Student: The target is the SnoaL-like domain-containing protein from Actinomycetes.
Target sequence: MNTHITSARDVPTRLFAAFDAGDIAAVDTLVSPDLVDHNLPPGAPSAIEGMKGMIAAMRDGFTNPHHEIVYQAETDDGWVVSQWVVTATHTGPWFGLPATGRDVTCSGIDLARVVDGRIVEVRHVEELLQLQMQMQLTG
Starting binder sequence: GYLKFSYNIEGVDVSFYVEVDDDDDVEPFSDYYFDDDGYIILQVIVLIINKKGKVKVYFFKFRLKRR

The predicted pose of the binder on its target:
């Protein structure tokens, strides 16, 4: 029995903790500089710099962010799957939306390939409409 | 069998099918944005967990012309 294969799952788990802590430097330890991000939006200079930018944006927009991993498993074709829910308080600006002071939640899923202790490839979806609806108040 | 997933994004309809077994837990995750040319980019990940806990994922990315 191989009870030590959890090391692949540890890398995405530590990355979510780095997001929660605003620990941009941890990205350089946990992620390949040649990261392939299949869901990278336009305008990011690289996948790894886009990820660092998102950590910075979350630090500016939210306090007390916390990712809870609600499901984690490995597929036969080599993805570490992490289904998560993040909670936070919307205390700063977020992509043009002013702070609301609301506690917010967002669901998402990350797929990561881990090689030699680093993430080298990701696919991901964050349910951002869910988040936007919580932030948008009508008069 | 097959489950149909349907999305209406800014007036544009998208649908696709995923093969699933009757007792599978199936959960989709989706988001969209606009690319530099103004096309809608819809991204979907479908998580499937069978009765025995074995996991499978599908991902879809659609580039859709706005109406």
């Amino acid at each position: 029995m191989n009870t030590h294969i959890t090391s692949a799952r540890d890398v995405p788990t530590r990355l979510f903790a780095a997001f929660d802590a605003g620990d941009i430097a941890a990205v350089d330890t946990l992620v390949s500089p040649d990261l392939v991000d299949h869901n990278l939006p336009p305008g990011a200079p690289s996948a790894i710099e886009g990820m660092k930018g998102m950590i910075a944006a979350m630090r500016d927009g939210f306090t007390n962010p916390h990712h809870e991993i609600v499901y984690q498993a490995e597929t036969d074709d080599g993805w570490v799957v992490s289904q998560w829910v993040v909670t936070a308080t919307h205390t700063g600006p977020w992509f043009g939306l002013p702070a609301t002071g609301r506690d917010v939640t967002c669901s998402g899923i990350d797929l990561a390939r881990v090689v030699d202790g680093r993430i080298v490839e990701v696919r991901h979806v964050e349910e951002l409409l869910q988040l936007q609806m919580q932030m948008q108040l009508t008069g | 069998g097959y489950l149909k997933f349907s999305y209406n994004i800014e007036g544009v309809d998208v649908s696709f099918y995923v093969e699933v077994d009757d007792d599978d837990d199936v959960e989709p995750f989706s988001d969209y944005y606009f690319d530099d040319d103004g096309y809608i980019i819809l991204q979907v990940i479908v998580l499937i967990i069978n009765k025995k806990g074995k996991v499978k994922v599908y991902f879809f990315k659609f580039r859709l012309k706005r109406r």
The structures here are computer models, and each verdict on binding is read from those models and how well their interfaces score, not from an experiment. The first mutant makes two changes in the binder's third strand: Tyr33 to Arg and Asp35 to Glu. How does it compare with the starting design?

Tutor: It is predicted to be tolerated, ranking about level, so the starting design stays the incumbent. The binder's Tyr33 rests against the target's Pro42. Arg33 makes only slight contact with Leu40 and Pro42, while residue 35 goes from a marginal touch on Pro42 to nothing steady. A likely reason for the small effect is that this edge of the interface carries little of the predicted binding.

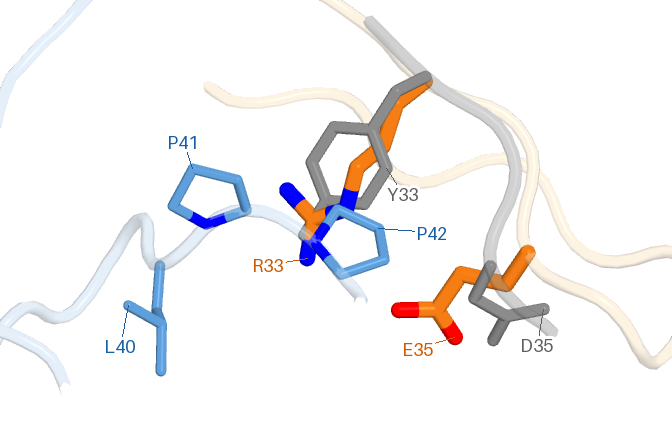
Close-up of Tyr33 to Arg and Asp35 to Glu, with the old side chains in gray, the new ones in orange and the target's Leu40, Pro41 and Pro42 in blue. Only one of the repeated predictions is pictured each time, with dashes for its possible hydrogen bonds; the discussion ignores those that don't recur across predictions.

Student: Next, Ile45 to Leu, in the binder's fourth strand. The two side chains have the same atoms in a different arrangement. Does the shape matter?

Tutor: It does in the models: this mutant underperforms in silico, and the incumbent stays. Ile45 packs against five target residues: Ile109, Leu111, Arg123, His124 and Val125. Leu45 keeps four of them and loses Arg123. Since size and greasiness hardly change, the inference is that this crowded spot is sensitive to where the side chain branches.

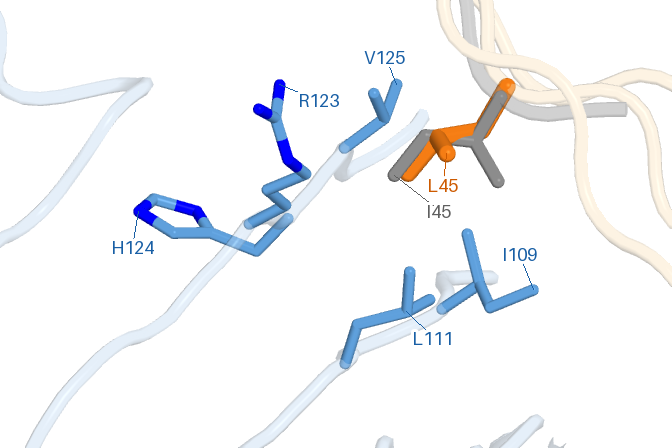
Close-up of Ile45 to Leu beside the target's Ile109, Leu111, Arg123, His124 and Val125.

Student: Now a pair: Phe29 to Asn in strand three, and Val55 to Tyr in strand five. One swaps an aromatic ring for a small polar group, and the other adds a ring. What happens?

Tutor: The pair is predicted to be strongly damaging, and it is dropped. Phe29 packs on the target's Gln83, Gly108, Ile109 and Val125. Asn29 gains hydrogen bonds to Ser107, both side chain and backbone, but gives up Gln83. Tyr55 keeps Val55's contacts with Tyr71, Ala73 and Thr75 and adds Val81. Nearby, the binder's Lys54 loses its salt bridge with the target's Asp76, and Ile45 loses Leu111. Losing the large nonpolar ring at 29 may be costly, but the two changes came together, so neither can be blamed alone.

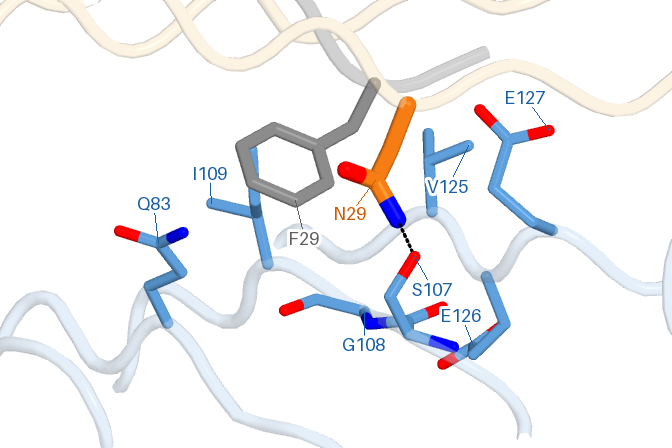
Close-up of Phe29 to Asn near the target's Gln83, Ser107, Gly108, Ile109, Val125, Glu126 and Glu127.

Student: The following mutant stays nonpolar throughout, with Val55 to Leu and Val57 to Ile, both in strand five. Does the extra bulk help?

Tutor: It is expected neither to help nor to hurt, so the incumbent is unchanged. Leu55 keeps Tyr71 but loses Ala73 and Thr75, whereas Ile57 holds on to Val81 and Leu111 just as Val57 did. Elsewhere, the binder's Glu27 loses its hydrogen bond to Gln83 and Lys54 its salt bridge with Asp76, while Phe59 gains packing on Leu111. The level result suggests that none of the lost contacts is indispensable by itself.

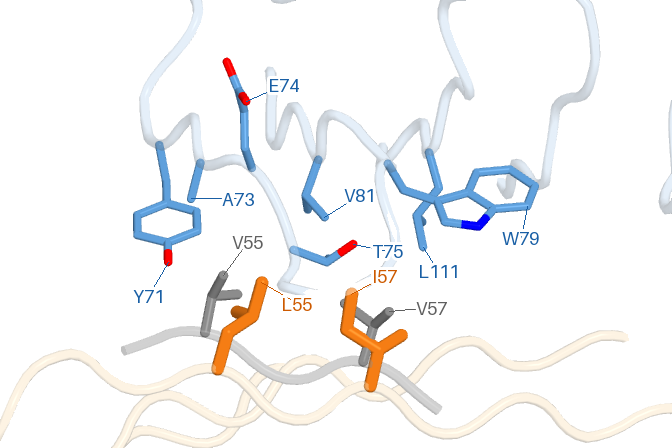
Close-up of Val55 to Leu and Val57 to Ile, with the target's Tyr71, Ala73, Glu74, Thr75, Trp79, Val81 and Leu111.

Student: Then Glu27 to Asp in strand three comes with Ile45 to Lys in strand four. The first shortens an acid and the second brings in a positive charge. How do they fare?

Tutor: Together they are predicted to impair binding severely, and they are not kept. Asp27 only grazes the target's Gln83, where Glu27 had a hydrogen bond. Lys45 picks up a hydrogen bond to Asn39 but no longer packs on Leu111. A plausible reason is that lysine puts a charge among nonpolar residues and close to Arg123, which is also positive. The share owed to position 27 remains unknown.

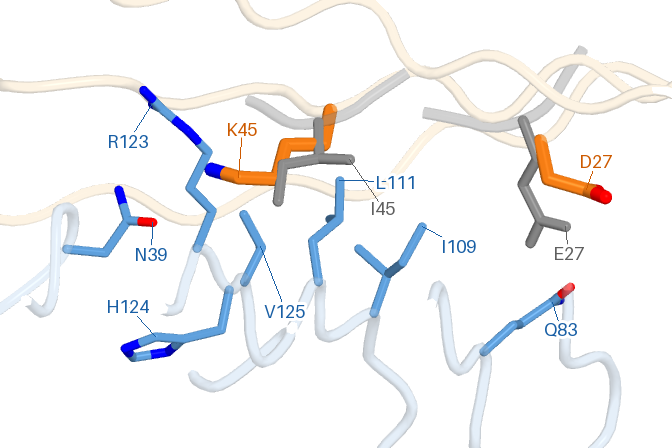
Close-up of Ile45 to Lys and Glu27 to Asp, with the target's Asn39, Gln83, Ile109, Leu111, Arg123, His124 and Val125.

Student: Next come Tyr32 to Leu in strand three and Leu47 to Ile in strand four. Can the interface absorb both?

Tutor: Not according to the predictions, which rate this mutant as harmful; the incumbent stays. Tyr32 packs on the target's Leu129, and Leu32 has no steady contact at all. Ile47 still reaches Tyr71 and Ile109, exactly as Leu47 does. That makes the lost tyrosine contact a reasonable suspect, though no mutant tests it separately. The binder's Asp31 also ends up close to the target's Glu126, which has the same negative charge.

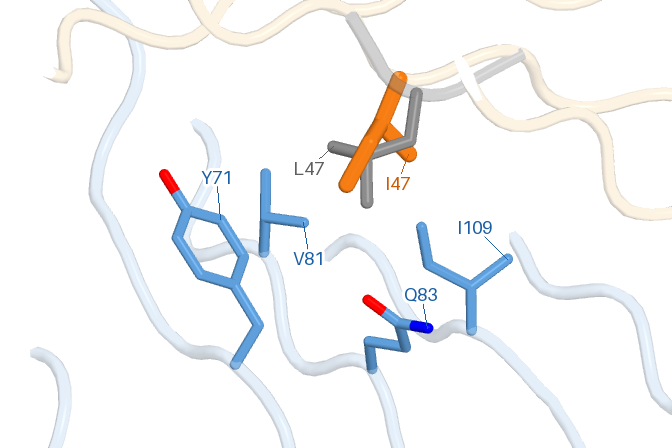
Close-up of Leu47 to Ile near the target's Tyr71, Val81, Gln83 and Ile109.

Student: Here is a single change at that neighboring position: Asp31 to Asn, in strand three. It removes a charge and barely alters the size. Is that enough to matter?

Tutor: Yes. It is predicted to be advantageous, and this mutant becomes the incumbent. Asp31 packs on the target's Leu128. Asn31 packs on Val125 instead, and its side chain hydrogen-bonds to the backbone of Glu126. The target has two acids side by side here, Glu126 and Glu127, so a neutral amide probably suits the spot better than another negative charge. Because nothing else changed, the gain belongs to this position.

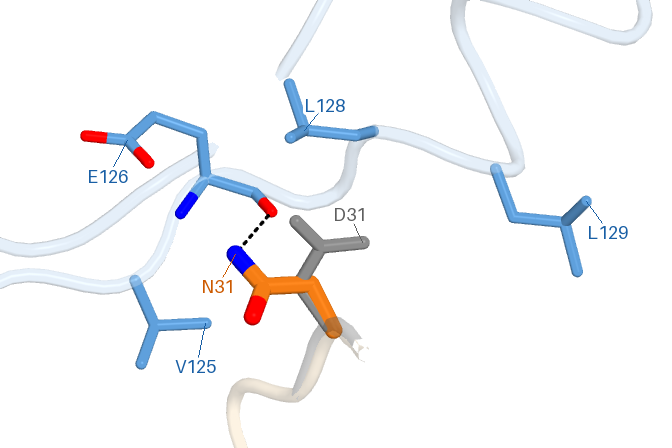
Close-up of Asp31 to Asn with the target's Val125, Glu126, Leu128 and Leu129.

Student: With Asn31 in place, Tyr33 to Phe removes only a hydroxyl group. Is that hydroxyl doing anything?

Tutor: Apparently not much: the change is predicted to be harmless, and the incumbent keeps its tyrosine. Both Tyr33 and Phe33 pack on the target's Pro42. The inference is that the ring makes the contact and the hydroxyl adds little.

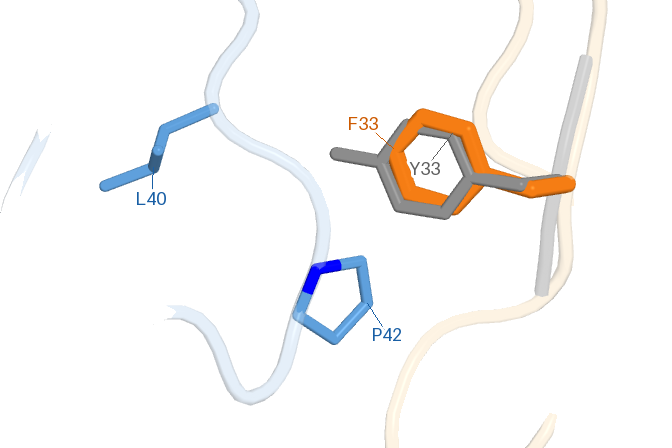
Close-up of Tyr33 to Phe beside the target's Leu40 and Pro42.

Student: The next mutant changes strand four twice, Gln43 to His and Ile49 to Glu. Do polar side chains work there?

Tutor: This pair is expected to hurt, so it goes no further. His43 reproduces Gln43's hydrogen bond and packing with the target's Asn39. Glu49 still packs on Tyr71, as Ile49 did, and even adds a hydrogen bond to it. Elsewhere Val55 loses Thr75, and Lys61 loses its hydrogen bond to the backbone of His38. Placing a charge where a nonpolar side chain met an aromatic ring may be the problem, but the pair leaves that unproven.

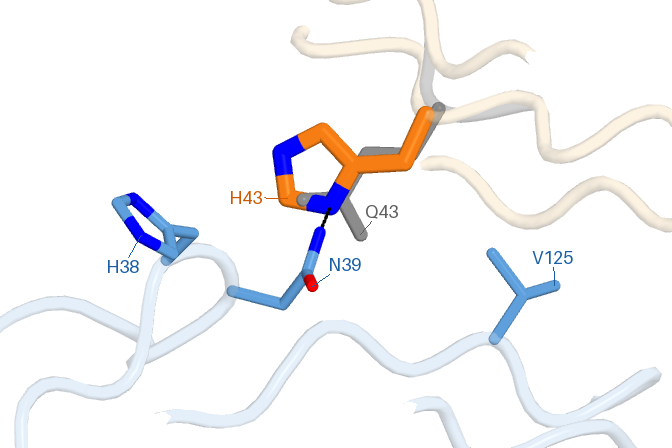
Close-up of Gln43 to His with the target's His38, Asn39 and Val125.

Student: What about Gln43 to Asn in strand four with Lys61 to Glu in strand five? One side chain gets shorter, and the other reverses its charge.

Tutor: Tolerated, by the predictions, and the incumbent stands. Asn43 keeps the hydrogen bond to the target's Asn39 but loses the packing. Lys61 hydrogen-bonds to the backbone of His38, and Glu61 hardly meets that residue. The level outcome suggests that Lys61's contact contributes little.

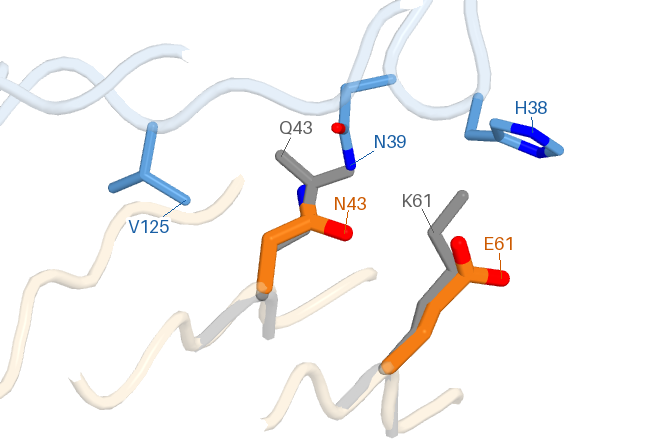
Close-up of Gln43 to Asn and Lys61 to Glu near the target's His38, Asn39 and Val125.

Student: Now two changes in strand five, Val57 to Met and Phe59 to Asp. The aspartate would sit near the target's Arg123. Does the opposite charge pay off?

Tutor: Not in this mutant, which is predicted to be damaging and is set aside. Asp59 does form a salt bridge with Arg123 while still packing on it, as Phe59 did. Met57 keeps Val57's contact with Leu111. Away from the changes, Asn31 loses both Val125 and its hydrogen bond to the backbone of Glu126. The contacts don't settle which change is responsible.

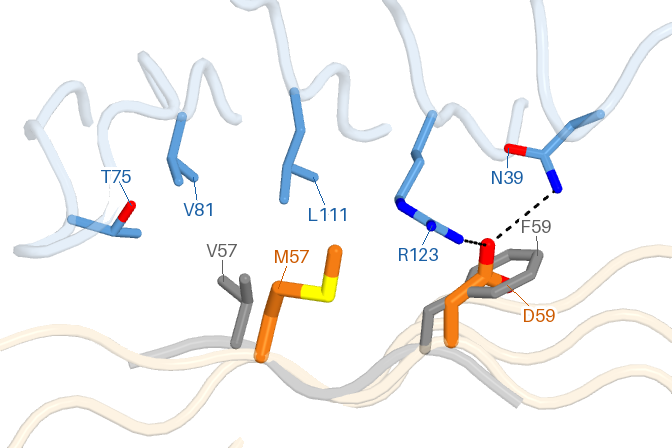
Close-up of Val57 to Met and Phe59 to Asp with the target's Asn39, Thr75, Val81, Leu111 and Arg123.

Student: Strand four again: Ile45 to Met and Leu47 to Asn. That is one flexible nonpolar side chain and one polar one. What do the models say?

Tutor: They rate it far below the incumbent, which stays. The predicted placement of this mutant on the target is too uncertain for its contacts to be read. What is at stake is clear, though: Ile45 packs on Ile109, Leu111, Arg123, His124 and Val125, and Leu47 on Tyr71 and Ile109. Asparagine's polarity probably fits poorly among such nonpolar neighbors, but the effects of the two changes can't be separated.

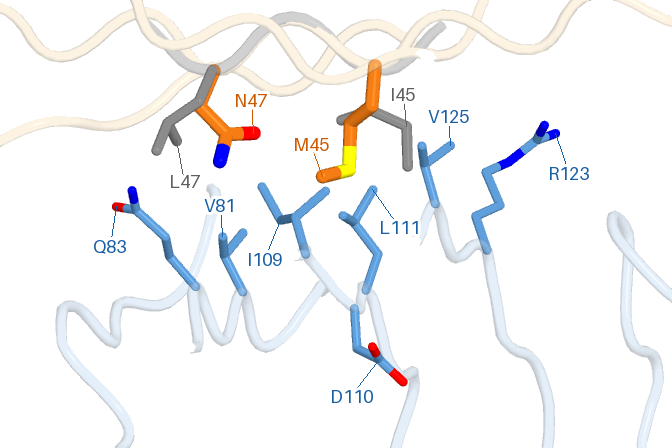
Close-up of Ile45 to Met and Leu47 to Asn, the mutant laid onto the incumbent's pose, with the target's Val81, Gln83, Ile109, Asp110, Leu111, Arg123 and Val125.

Student: Next, Glu27 to Arg in strand three and Val55 to Ala in strand five. One side chain grows and flips its charge, while the other shrinks. Does the trade work?

Tutor: It does: the mutant outperforms in silico and becomes the incumbent. Arg27 keeps the hydrogen bond to the target's Gln83 and also packs on it, perhaps because its side chain is longer. Val55 was packing on Ala73 and Thr75, whereas Ala55 packs on Tyr71. Close by, the backbone of the binder's Gly53 gains a hydrogen bond to Tyr71, and Leu47 gains Val81. The credit has to be shared, since neither change is modeled alone.

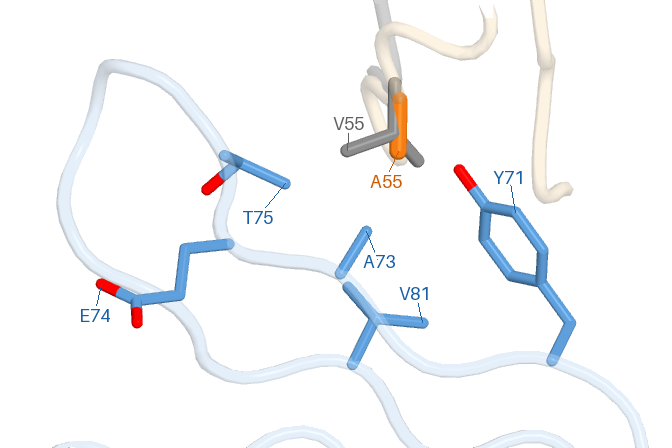
Close-up of Val55 to Ala with the target's Tyr71, Ala73, Glu74, Thr75 and Val81.

Student: With Arg27 and Ala55 now included, Ile48 to Val trims a little bulk in strand four. Does it register?

Tutor: Hardly; it is predicted to be harmless and isn't carried forward. Neither Ile48 nor Val48 has a steady contact with the target. Val57 gains packing on Trp79, with no visible benefit. A small change away from the interface would be expected to matter little.

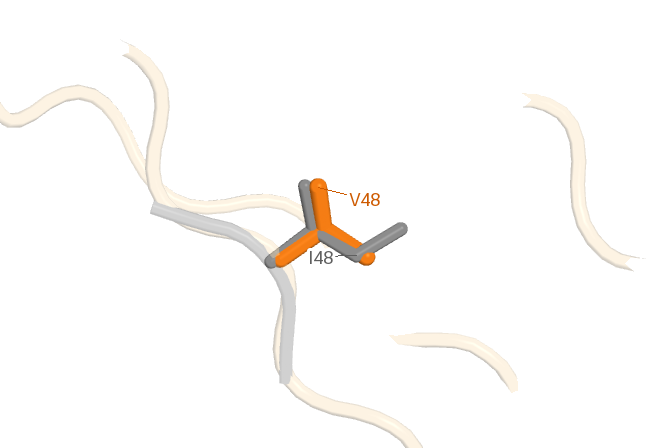
Close-up of Ile48 to Val, with no target residue close enough to be drawn.

Student: Phe59 to Asp returns, this time paired with Gln43 to Glu in strand four. Is the result any different with the new partner?

Tutor: This time the mutant is predicted to be tolerated, running level with the incumbent, which remains. Glu43 matches Gln43's hydrogen bond and packing with the target's Asn39. Asp59 again pairs a salt bridge with packing on Arg123, and Asn31 again loses its contacts. So Asp59 isn't always harmful, which casts some suspicion on the earlier Met57. The partner and the incumbent both differ, however, so that stays a suspicion.

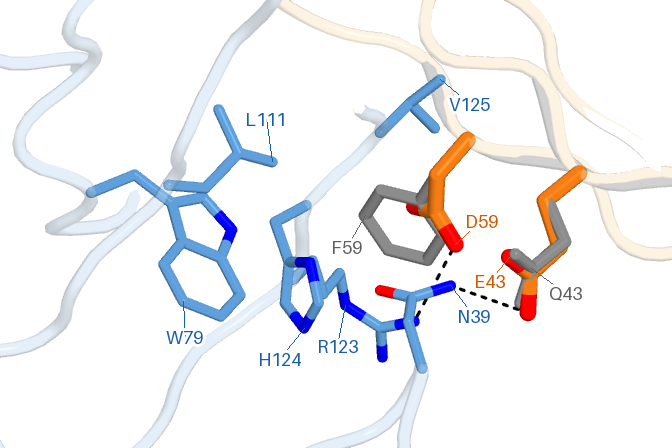
Close-up of Gln43 to Glu and Phe59 to Asp, with the target's Asn39, Trp79, Leu111, Arg123, His124 and Val125.

Student: Two loop positions next: Asp21 to Glu and Asp36 to Lys. Does charge matter out there?

Tutor: Not noticeably. The pair is expected to be neutral, and the incumbent holds. Residue 21 has no steady target contact before or after. Asp36 only brushes the target's Pro42, and Lys36 loses even that. With so little contact to begin with, a small effect is unsurprising.

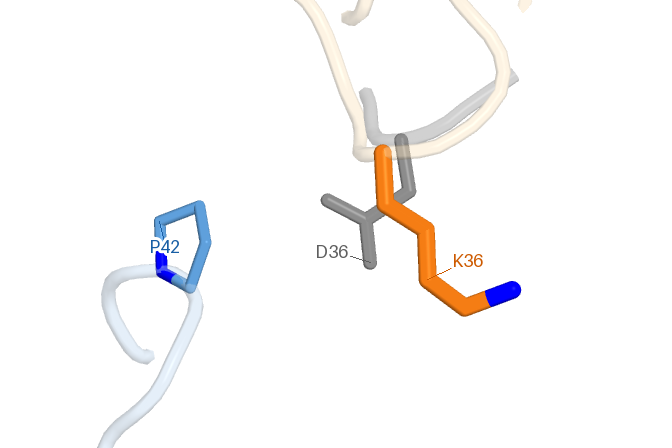
Close-up of Asp36 to Lys near the target's Pro42.

Student: Gln43 to Glu appears again, now with Lys56 to Arg in strand five. What does this combination do?

Tutor: It is predicted to be harmless, with no gain to carry forward. Glu43 keeps both contacts with the target's Asn39, and residue 56 touches Thr75 only faintly as either lysine or arginine. Asn31 loses its contacts and Lys61 its hydrogen bond to the backbone of His38, while Phe29 and Phe59 gain packing. Those gains may offset the losses.

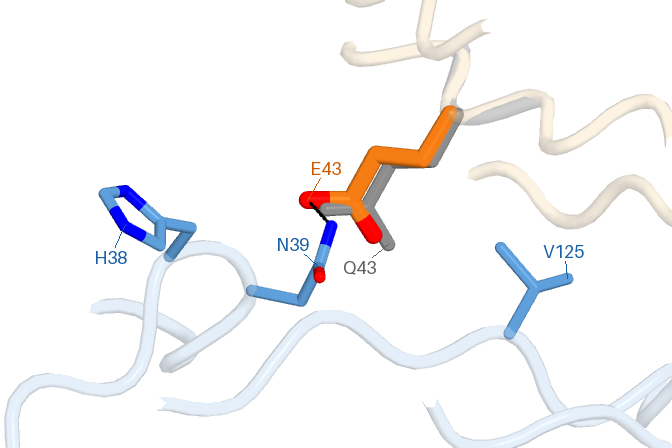
Close-up of Gln43 to Glu with the target's His38, Asn39 and Val125.

Student: And the same Gln43 to Glu with Ser6 to Ala, in the first strand?

Tutor: Again it comes out level, and the incumbent stays. Residue 6 has no steady contact with the target as serine or alanine, and Glu43 holds Asn39 as glutamine did. Asn31 and Lys61 lose the same contacts as in the previous mutant, so a modeled contact can vanish without a visible penalty.

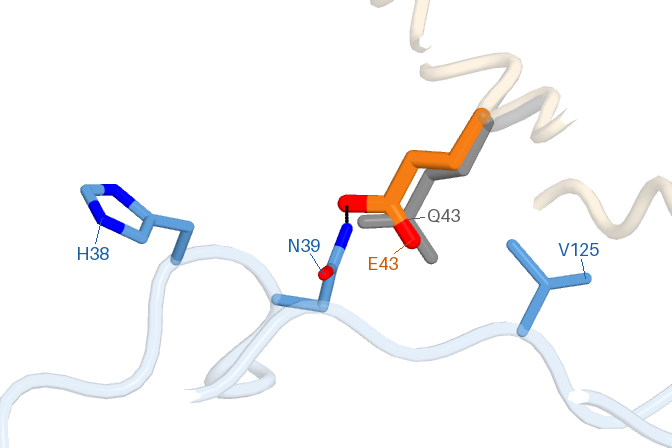
Close-up of Gln43 to Glu, in the mutant that also has Ser6 to Ala, with the target's His38, Asn39 and Val125.

Student: Now Phe29 to Asp in strand three, with nothing else altered. Can an acid replace the ring?

Tutor: No; it is predicted to impair binding, and the incumbent keeps Phe29. Asp29 hydrogen-bonds to the backbone of Gly108 and Ile109 and still packs on both, as well as on Val125. But it loses Gln83 and sits close to Glu127, another negative charge. That repulsion, along with the loss of the nonpolar ring, likely outweighs the new hydrogen bonds.

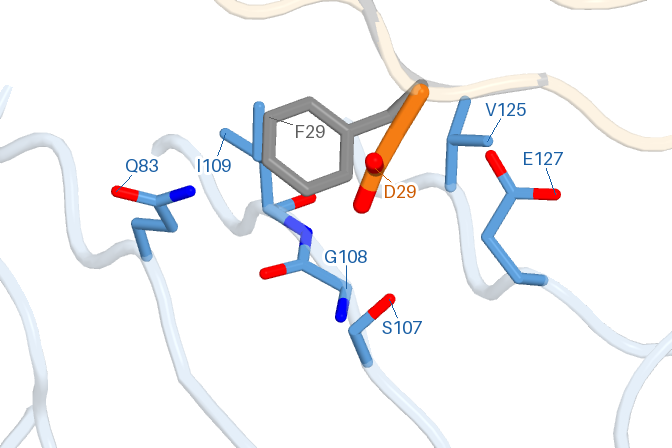
Close-up of Phe29 to Asp with the target's Gln83, Ser107, Gly108, Ile109, Val125 and Glu127.

Student: Which design stands at the end, and how does it differ from the start?

Tutor: The best is the incumbent carrying Asp31 to Asn, Glu27 to Arg and Val55 to Ala, and it is predicted to bind better than the starting design.
Final binder sequence: GYLKFSYNIEGVDVSFYVEVDDDDDVRPFSNYYFDDDGYIILQVIVLIINKKGKAKVYFFKFRLKRR

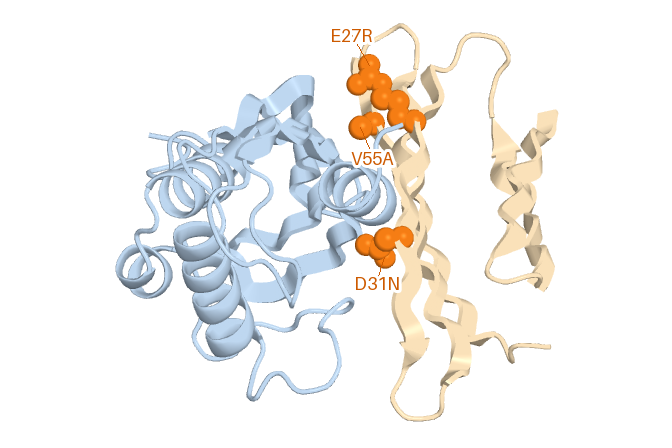
The whole final complex, with the target in pale blue, the binder in pale orange and the side chains that differ from the start shown as orange spheres.

Student: So what does this target want from a binder?

Tutor: Above all, the predictions favor a nonpolar center. Ile45 is the clearest case: leucine alone hurts, and the mutants containing lysine or methionine do far worse, each with a second change. Phe29 should stay a large aromatic, since aspartate alone is harmful and asparagine belongs to a strongly damaging pair. Leu47 and Ile49 are best left nonpolar, though the evidence there comes only from pairs.

Around that center, the side chains should suit the target's charges. Near Glu126 and Glu127, a neutral amide at position 31 is favored over an acid. At 27, a long side chain that can reach Gln83 looks useful, and arginine there together with a small alanine at 55 is favored as a pair. Position 43 accepts glutamine, asparagine or glutamate facing Asn39, while histidine has appeared only in a losing pair.

Other places are forgiving. Position 33 tolerates tyrosine, phenylalanine and, alongside a second change, arginine. Isoleucine is accepted at 57, again within a pair, while methionine there is doubtful. Aspartate at 59 gives mixed results despite its salt bridge with Arg123.

What to avoid is polar or charged groups in the nonpolar center, and extra negative charge beside Glu126 and Glu127. A new hydrogen bond is no guarantee either: Asn29, Asp29, Lys45 and Glu49 all gain one, in mutants that are predicted to bind worse.